# An acidic patch with greasy neighbours: reading a helical regulator through an antibody interface

Let me start with the chemical problem. Our target is a predicted transcriptional regulator from Eggerthellaceae, and the site we care about is mixed. Asp64, Asp67 and Glu71 bring negative charge. Close by sit greasy residues, among them Val36, Leu37, Val68 and Ala69, while Lys26, Arg32 and Arg61 add positive charge. A binder has to answer all three characters at once, without placing the wrong charge or leaving a polar group unsatisfied.

Here is the target chain.

Target: MTEKFVEHIESKRKLGVRIAKLREEKGMSQRRLALVLELDRVTLNRIESGTANPTISTLMRIADGLDVAFEELFHY

The binder is an antibody Fv, a heavy and a light variable domain. I'll write H: and L: for its chains; a residue without a prefix belongs to the target. Numbering simply runs along each chain as shown.

Starting binder: VH: QVQLQESGPGLVKPSETLSVTCTVSGGSISSSGYSWGWIRQPPGKGLEWIGSIFGGRSTNYNPSLKSRVTISVDTSKNQFSLKLSSVTAADTAVYYCARGLKAKSKFDPRNSRGAFAHWGQGTLVTVSS VL: DIQMTQSPSTLSASVGDSVTITCRASQSVFVYLAWYQQKPGKAPKLLIYKIDWLQSGVPSRFSGSGSGTEFTLTISSLQPDDFATYYCQQGQSYPPTFGQGTKLEIK

The predicted pose of the binder on its target:
Amino acid sequence: MTEKFVEHIESKRKLGVRIAKLREEKGMSQRRLALVLELDRVTLNRIESGTANPTISTLMRIADGLDVAFEELFHY
Amino acid sequence: QVQLQESGPGLVKPSETLSVTCTVSGGSISSSGYSWGWIRQPPGKGLEWIGSIFGGRSTNYNPSLKSRVTISVDTSKNQFSLKLSSVTAADTAVYYCARGLKAKSKFDPRNSRGAFAHWGQGTLVTVSS
Amino acid sequence: DIQMTQSPSTLSASVGDSVTITCRASQSVFVYLAWYQQKPGKAPKLLIYKIDWLQSGVPSRFSGSGSGTEFTLTISSLQPDDFATYYCQQGQSYPPTFGQGTKLEIK
């Protein structure tokens, strides 16, 4: 049972949508980005769908892989 | 368009200090988000990073050279300089100054330290025996 | 230090060929992998940064790929201007380190 599963769920959804948008604008598939990040593809999909709780370190790696400033992840 | 140009003595005696200066034009040494580095190349050999300065005050040196190297900045002249003490014949090389790609975020400056997009023409410094 | 090993050391090819140069790191360098071209008497020129991002002004026949510890530079439709030495470089850890170079000779 995920007691805190809904915590900040709207923010996580907006972040996931933003990450997907940036990835698509860069012409990257989820498969390609996950490979570059050495990250499980299911985990990346859950981050983009807003059903994961990524660490700050994971988000910084995502920004690096997308070649965008870290703060761009939060322009939603 | 940023341009970098190295200048130095060309010839240095063993045990003395090698000094090379990089003059920056078309941009400012004080511009935020850039790493400014020194890279050397012995004749016919590969590239070796010597050190870099980020933001005019944060220096990092190659551990293999750290006890002998100093990088400094003169913002009034738009220059940064390399000093390498106690030189030997092994220090004979072409010395390049270079600027990294701009860091995209102040939160992760690593983006600027690993890819040098602008280089000087290089200056050969020979350590004579 | 992270060691960068390139292969081959020398590569001969004809104009119009496609060639691939390999770079292997002694441990993961994440995305911080760059490629440089250097012609005799000239400074290195940045071609590719972060594995596969093409630097401004570099022809699209240059491409990069790989992840983790193994990376490649591919030059398709080789031109006479591509005769040079190529270096990979990691920026994941200090000190940044370069591969030993690959000399591309045009037959």

Everything you will hear, structures and outcomes alike, is computed; nobody has measured binding here. Each round makes one edit to the running best, and we ask how the new version compares. Try to guess before I tell you.

## H:Asp108Gln

We begin in CDR-H3, the long heavy-chain loop. H:Asp108 packs against Met60, but its negative charge lies close to Asp64, which is negative too. The edit swaps the acid for its neutral relative, glutamine.

If H:Asp108Gln is made, binding to the target is likely to be better. The edit is carried forward. In the model, H:Gln108 hydrogen-bonds to Asp64 and to the backbone of Val68 and Phe70, and L:Tyr32 now packs on Asp64 as well. The likely reason is that a neutral amide removes a repulsion and can still hydrogen-bond.

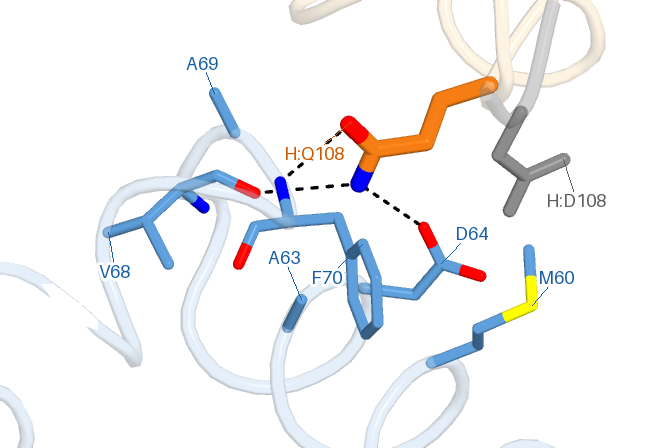
Close-up of H:Asp108Gln with target residues Met60, Ala63, Asp64, Val68, Ala69 and Phe70; the old side chain is gray, the new one orange and the target's residues blue. Throughout, dashed lines are the polar contacts of just the one model drawn; only those that persist from model to model count as bonds in the text.

## H:Asn111Asp

Three positions along the same loop, H:Asn111 has only marginal contact with Asp64 and Asp67. This edit runs the other way: a neutral amide becomes an acid.

Provided H:Asn111Asp is present, the binder's hold on the target is predicted to tighten by a large margin. It joins the running best. Yet the only contacts listed for H:Asp111 are unfavourable ones, its negative charge lying near those of Asp64 and Asp67. The contacts don't explain this gain, and I'd rather leave it open than invent a story.

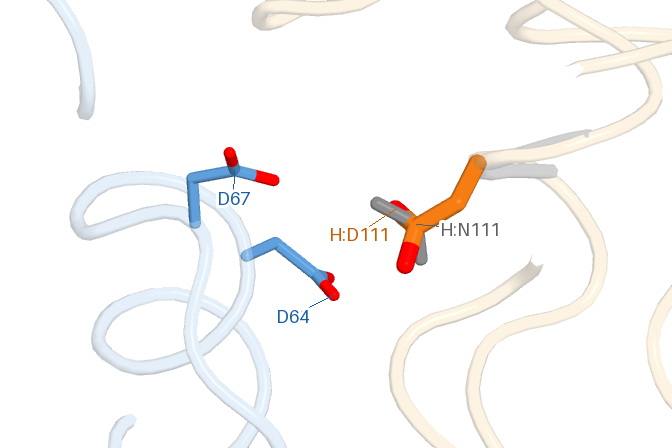
Close-up of H:Asn111Asp with target residues Asp64 and Asp67.

## L:Tyr32Ile

Now to the light chain and CDR-L1. L:Tyr32 hydrogen-bonds to Asp64 and packs against it. Isoleucine keeps some bulk but loses the ring and the hydroxyl.

After L:Tyr32Ile, the binder is predicted to hold on to the target far more loosely than the running best does, so the tyrosine stays. L:Ile32 keeps no steady contact with the target, and the salt bridge from H:Arg110 to Asp64 disappears too. A plausible reading is that a purely greasy side chain has no way to satisfy an acid.

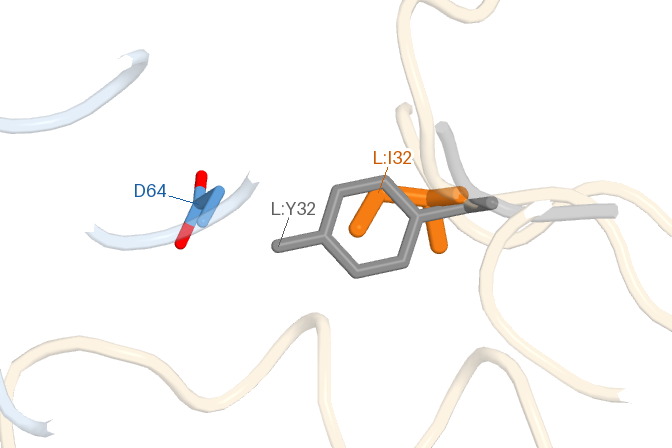
Close-up of L:Tyr32Ile with target residue Asp64.

## H:Phe107Leu

Back in CDR-H3, H:Phe107 packs on Met60 in the running best. Leucine is still greasy, but smaller and without the aromatic ring.

If H:Phe107Leu is made, binding to the target is likely to be comparable. The running best keeps its phenylalanine. H:Leu107 only grazes Met60 and Phe70, so the model appears to tolerate a thinner contact here.

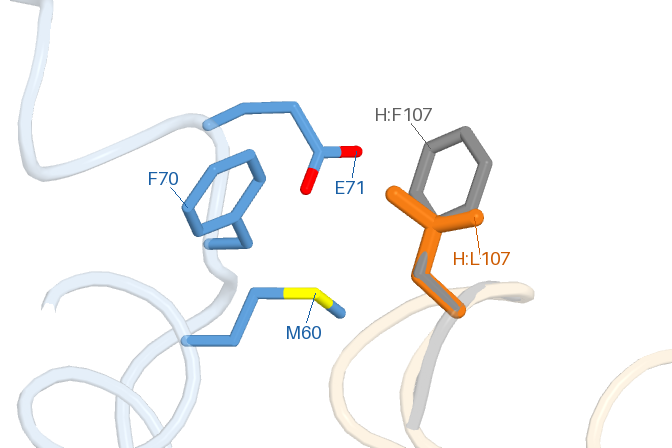
Close-up of H:Phe107Leu with target residues Met60, Phe70 and Glu71.

## L:Tyr32Ala

We return to L:Tyr32, with its hydrogen bond and packing on Asp64. Alanine cuts the side chain almost to nothing.

Provided L:Tyr32Ala is present, the binder's hold on the target is expected to loosen severely, and the edit is dropped. L:Ala32 makes no steady contact. Its neighbour L:Phe30 gives up Arg61 and Asp64 and packs on Glu38 instead, while L:Ser67 gains packing on Val36. Alanine and isoleucine differ in bulk but share one lack: neither can hydrogen-bond to Asp64 through its side chain. That is probably part of what tyrosine supplies.

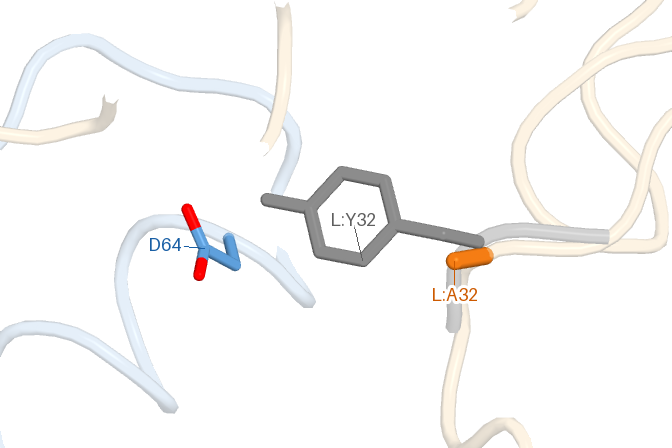
Close-up of L:Tyr32Ala with target residue Asp64.

## H:Lys104Val

H:Lys104, in CDR-H3, does two jobs. It forms a salt bridge with Asp67, and it packs along Asp67, Val68 and Ala69. Valine is greasy, short and uncharged.

After H:Lys104Val, the binder is predicted to hold on far more loosely than the running best does. Lysine remains. H:Val104 still packs on Ala69, but its other contacts are gone. Elsewhere, H:Gln108 loses its packing on Ala69 and L:Tyr32 its packing on Asp64, while H:Asp111 no longer sits near Asp64. The simplest inference is that losing a positive charge opposite Asp67 costs more than a greasy touch on Ala69 can repay.

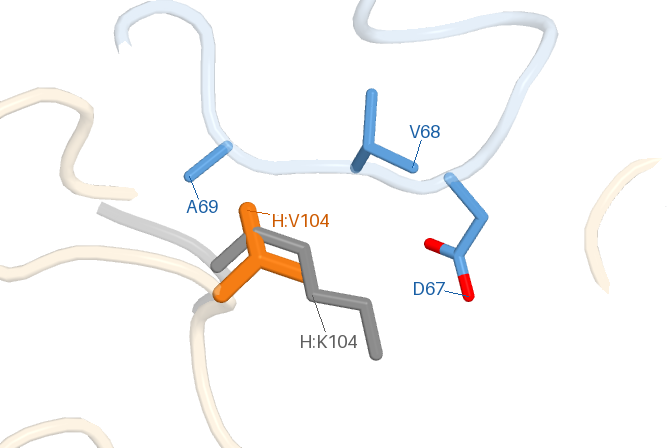
Close-up of H:Lys104Val with target residues Asp67, Val68 and Ala69.

## H:Phe107Met

H:Phe107 again, packing on Met60. Methionine is greasy too, but long and flexible.

If H:Phe107Met is made, binding to the target is likely to be far poorer, and the edit is not kept. This one should puzzle you. H:Met107 packs on both Met60 and Phe70, which looks like more local contact than leucine manages. But the H:Arg110 salt bridge with Asp64 is lost, and H:Asp111 moves away from Asp67. The damage may lie in that wider disturbance; the contacts at position 107 itself don't account for it.

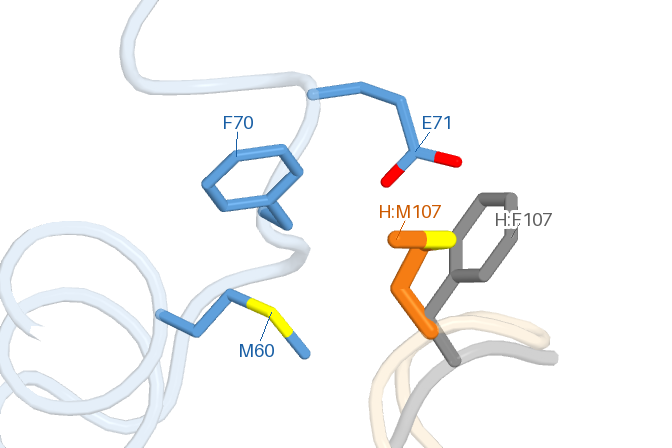
Close-up of H:Phe107Met with target residues Met60, Phe70 and Glu71.

## L:Asp52Ile

Over to CDR-L2. L:Asp52 makes a salt bridge with Arg32. The edit trades that charge for a branched, greasy side chain.

Provided L:Asp52Ile is present, the binder's hold on the target is predicted to tighten, and the edit is carried forward. L:Ile52 packs on Met28, Arg32 and Val36. Around it the contacts reshuffle: L:Trp53 gains a hydrogen bond to the backbone of Gly65, L:Tyr49 packs on Asp67 and L:Ser67 on Val36. Against that, L:Ser28 loses its hydrogen bond to Glu38, and L:Val31 and L:Ile51 leave Val36. The likely reason is that greasy surface suits Met28 and Val36 well enough to outweigh one salt bridge.

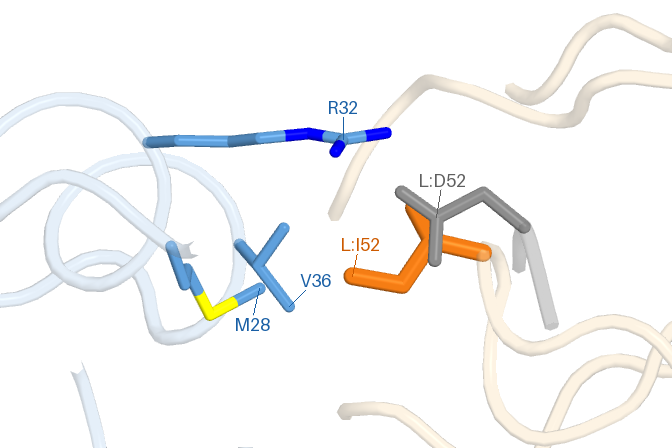
Close-up of L:Asp52Ile with target residues Met28, Arg32 and Val36.

## L:Trp53Arg

Next door, L:Trp53 spreads over Lys26, Met28, Leu66 and Asp67, and hydrogen-bonds to the backbone of Gly65. Arginine is also long, but charged.

After L:Trp53Arg, the binder is expected to hold on to the target more loosely than the running best does. Tryptophan stays. L:Arg53 still packs on Asp67 and hydrogen-bonds to the backbone of Leu66, but its positive charge lies close to that of Lys26. Across the interface, H:Ser105 loses Ala69 and Glu71, and H:Phe107 loses Glu71. Lost aromatic surface and a charge clash would both fit.

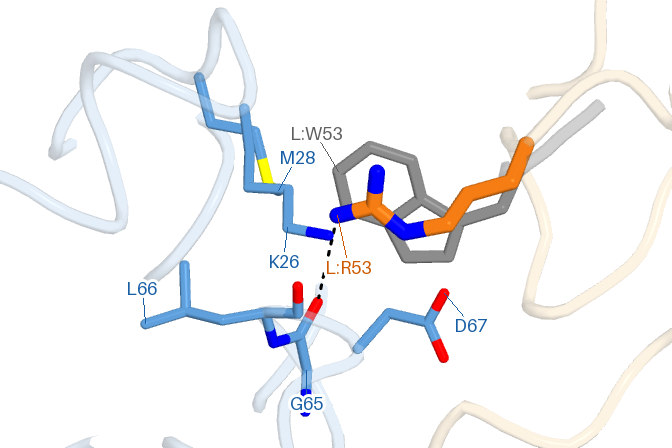
Close-up of L:Trp53Arg with target residues Lys26, Met28, Gly65, Leu66 and Asp67.

## H:Ser105Tyr

H:Ser105 is a small residue in CDR-H3 that packs on Ala69 and hydrogen-bonds to Glu71. Tyrosine keeps a hydroxyl but adds a large ring.

If H:Ser105Tyr is made, binding to the target is likely to be poorer, so serine is retained. H:Tyr105 finds no steady contact. H:Phe107 lets go of Glu71, and H:Gln108 loses both its packing on Ala69 and its hydrogen bond to the backbone of Phe70. Perhaps the ring is simply too big for a spot that serine fits.

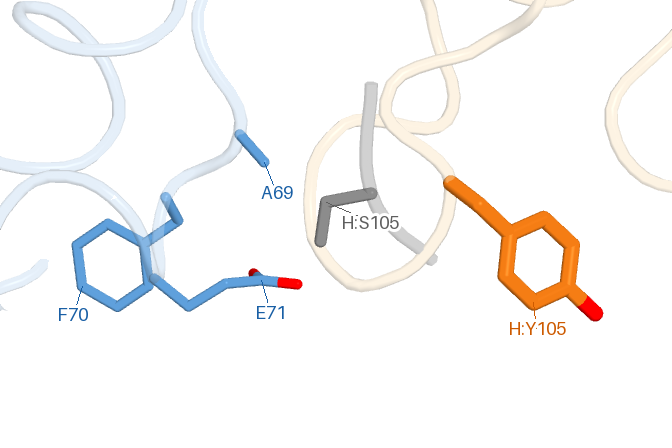
Close-up of H:Ser105Tyr with target residues Ala69, Phe70 and Glu71.

## L:Trp53Asp

Back to L:Trp53 and its broad contact from Lys26 to Asp67. Aspartate reverses the charge tried with arginine.

Provided L:Trp53Asp is present, the binder's hold on the target is predicted to loosen drastically. The edit goes no further. L:Asp53 does gain a salt bridge with Lys26, but it also places negative charge near Asp67, and H:Ser105 and H:Phe107 lose the same contacts as they did with arginine. Neither charge replaces the tryptophan, which suggests that its broad aromatic surface matters here.

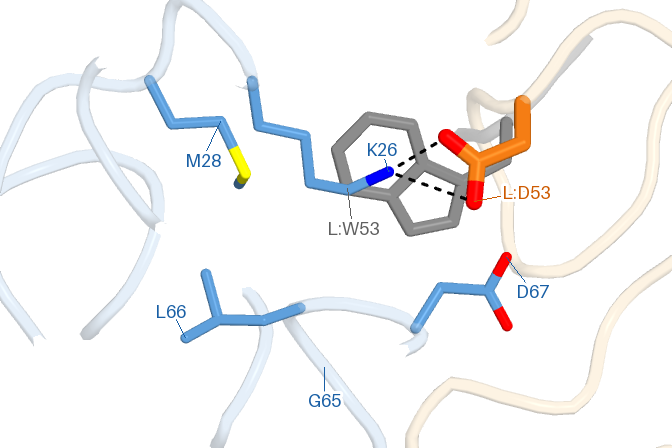
Close-up of L:Trp53Asp with target residues Lys26, Met28, Gly65, Leu66 and Asp67.

## L:Tyr49His

L:Tyr49 is a framework residue just before CDR-L2. It hydrogen-bonds to Asp67 and packs against it. Histidine is a smaller ring that can still hydrogen-bond.

After L:Tyr49His, the binder is predicted to hold on to the target about as tightly as the running best does. The tyrosine is kept. L:His49 makes the same two kinds of contact with Asp67, which fits the unchanged outcome.

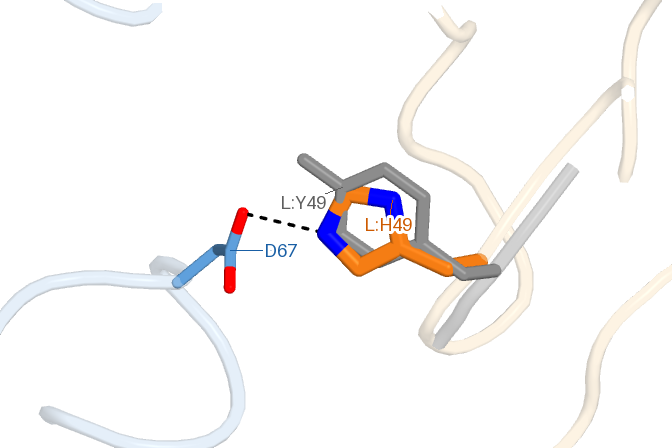
Close-up of L:Tyr49His with target residue Asp67.

## L:Val31Pro

In CDR-L1, L:Val31 packs on Asp64. Proline is of similar size but stiffens the backbone.

If L:Val31Pro is made, binding to the target is likely to be comparable, and valine stays in the running best. L:Pro31 still packs on Asp64, and L:Phe30 gains Val36. Yet the H:Arg110 salt bridge and the L:Tyr32 hydrogen bond, both to Asp64, drop out of the model. Those losses would lead you to expect harm, and the contacts don't tell us why none is predicted.

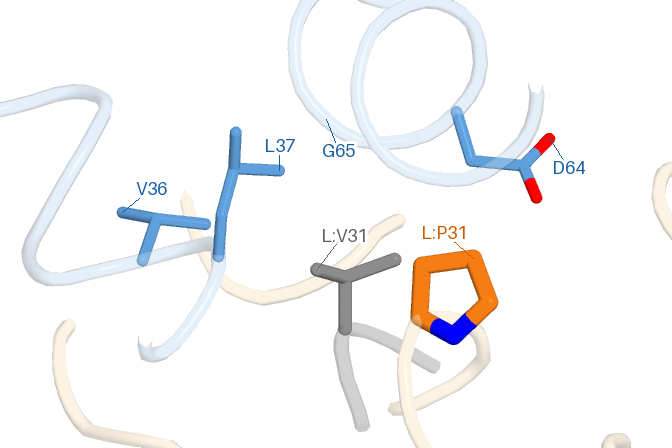
Close-up of L:Val31Pro with target residues Val36, Leu37, Asp64 and Gly65.

## L:Tyr49Asn

L:Tyr49 once more, with its hydrogen bond and packing on Asp67. Asparagine is polar but small, with no ring.

Provided L:Tyr49Asn is present, the binder's hold on the target is expected to stay about the same. The running best is unchanged. L:Asn49 has only a faint contact with Asp67, hinting that tyrosine's contact there contributes little.

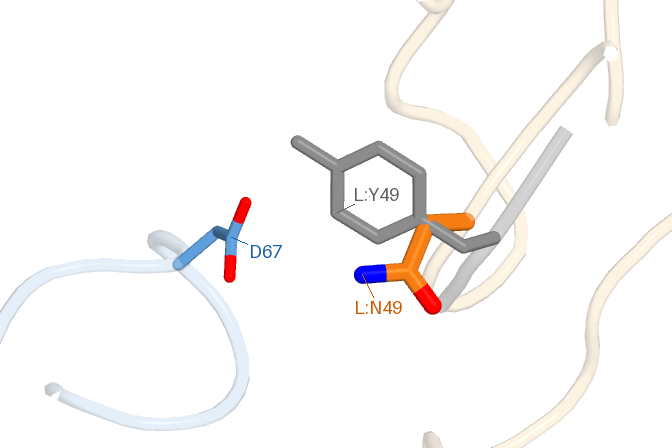
Close-up of L:Tyr49Asn with target residue Asp67.

## L:Tyr49Ile

Same residue, same contacts with Asp67, and now a greasy replacement that cannot hydrogen-bond through its side chain.

After L:Tyr49Ile, the binder is predicted to hold on about as tightly as the running best does, which again keeps its tyrosine. L:Ile49 scarcely meets Asp67. Ring, amide or aliphatic, the prediction hardly moves, so this position looks permissive.

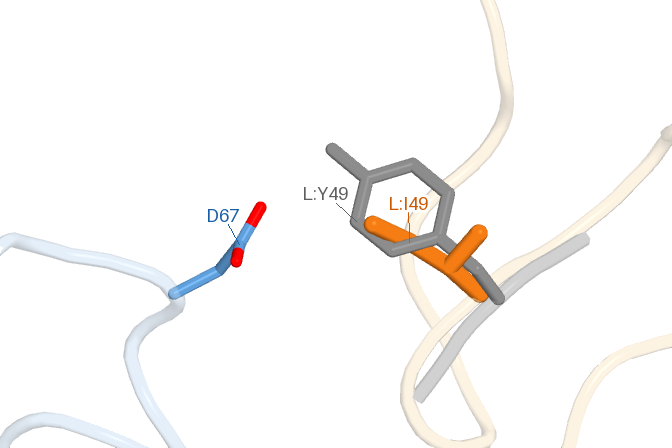
Close-up of L:Tyr49Ile with target residue Asp67.

## Where the design ends up

The overall best is the start plus H:Asp108Gln+H:Asn111Asp+L:Asp52Ile. It is predicted to bind far better than the starting design.

Final binder: VH: QVQLQESGPGLVKPSETLSVTCTVSGGSISSSGYSWGWIRQPPGKGLEWIGSIFGGRSTNYNPSLKSRVTISVDTSKNQFSLKLSSVTAADTAVYYCARGLKAKSKFQPRDSRGAFAHWGQGTLVTVSS VL: DIQMTQSPSTLSASVGDSVTITCRASQSVFVYLAWYQQKPGKAPKLLIYKIIWLQSGVPSRFSGSGSGTEFTLTISSLQPDDFATYYCQQGQSYPPTFGQGTKLEIK

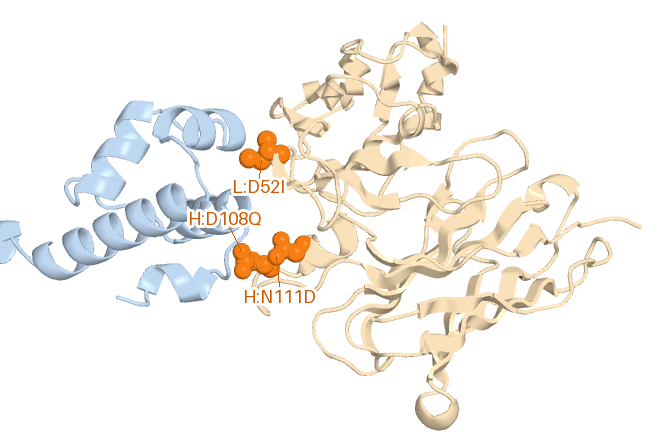
The whole final complex, with the target pale blue, the binder pale orange and the side chains that differ from the start as orange spheres.

## What this target wants from a binder

The predictions favor a positive charge opposite Asp67, the role of H:Lys104, and a tyrosine at L:32 to meet Asp64. They favor a broad aromatic residue at L:53, where both charged replacements lose ground, and a greasy one at L:52, against Met28 and Val36. At H:108 they prefer a neutral hydrogen-bonding side chain to an acid, and at H:105 small serine to bulky tyrosine.

Some positions look forgiving. L:49 accepts every replacement tried, and L:31 accepts proline. H:107 takes leucine but not methionine, so "any greasy residue" is too loose a rule there.

What to avoid? Stripping polar or charged partners away from Asp64 and Asp67, and trading the tryptophan at L:53 for a charge. Be careful, though, with a blanket ban on acids near the acidic patch: H:Asp111 is strongly favored, for reasons the contacts don't reveal. Take that as a prompt to test, not as a rule.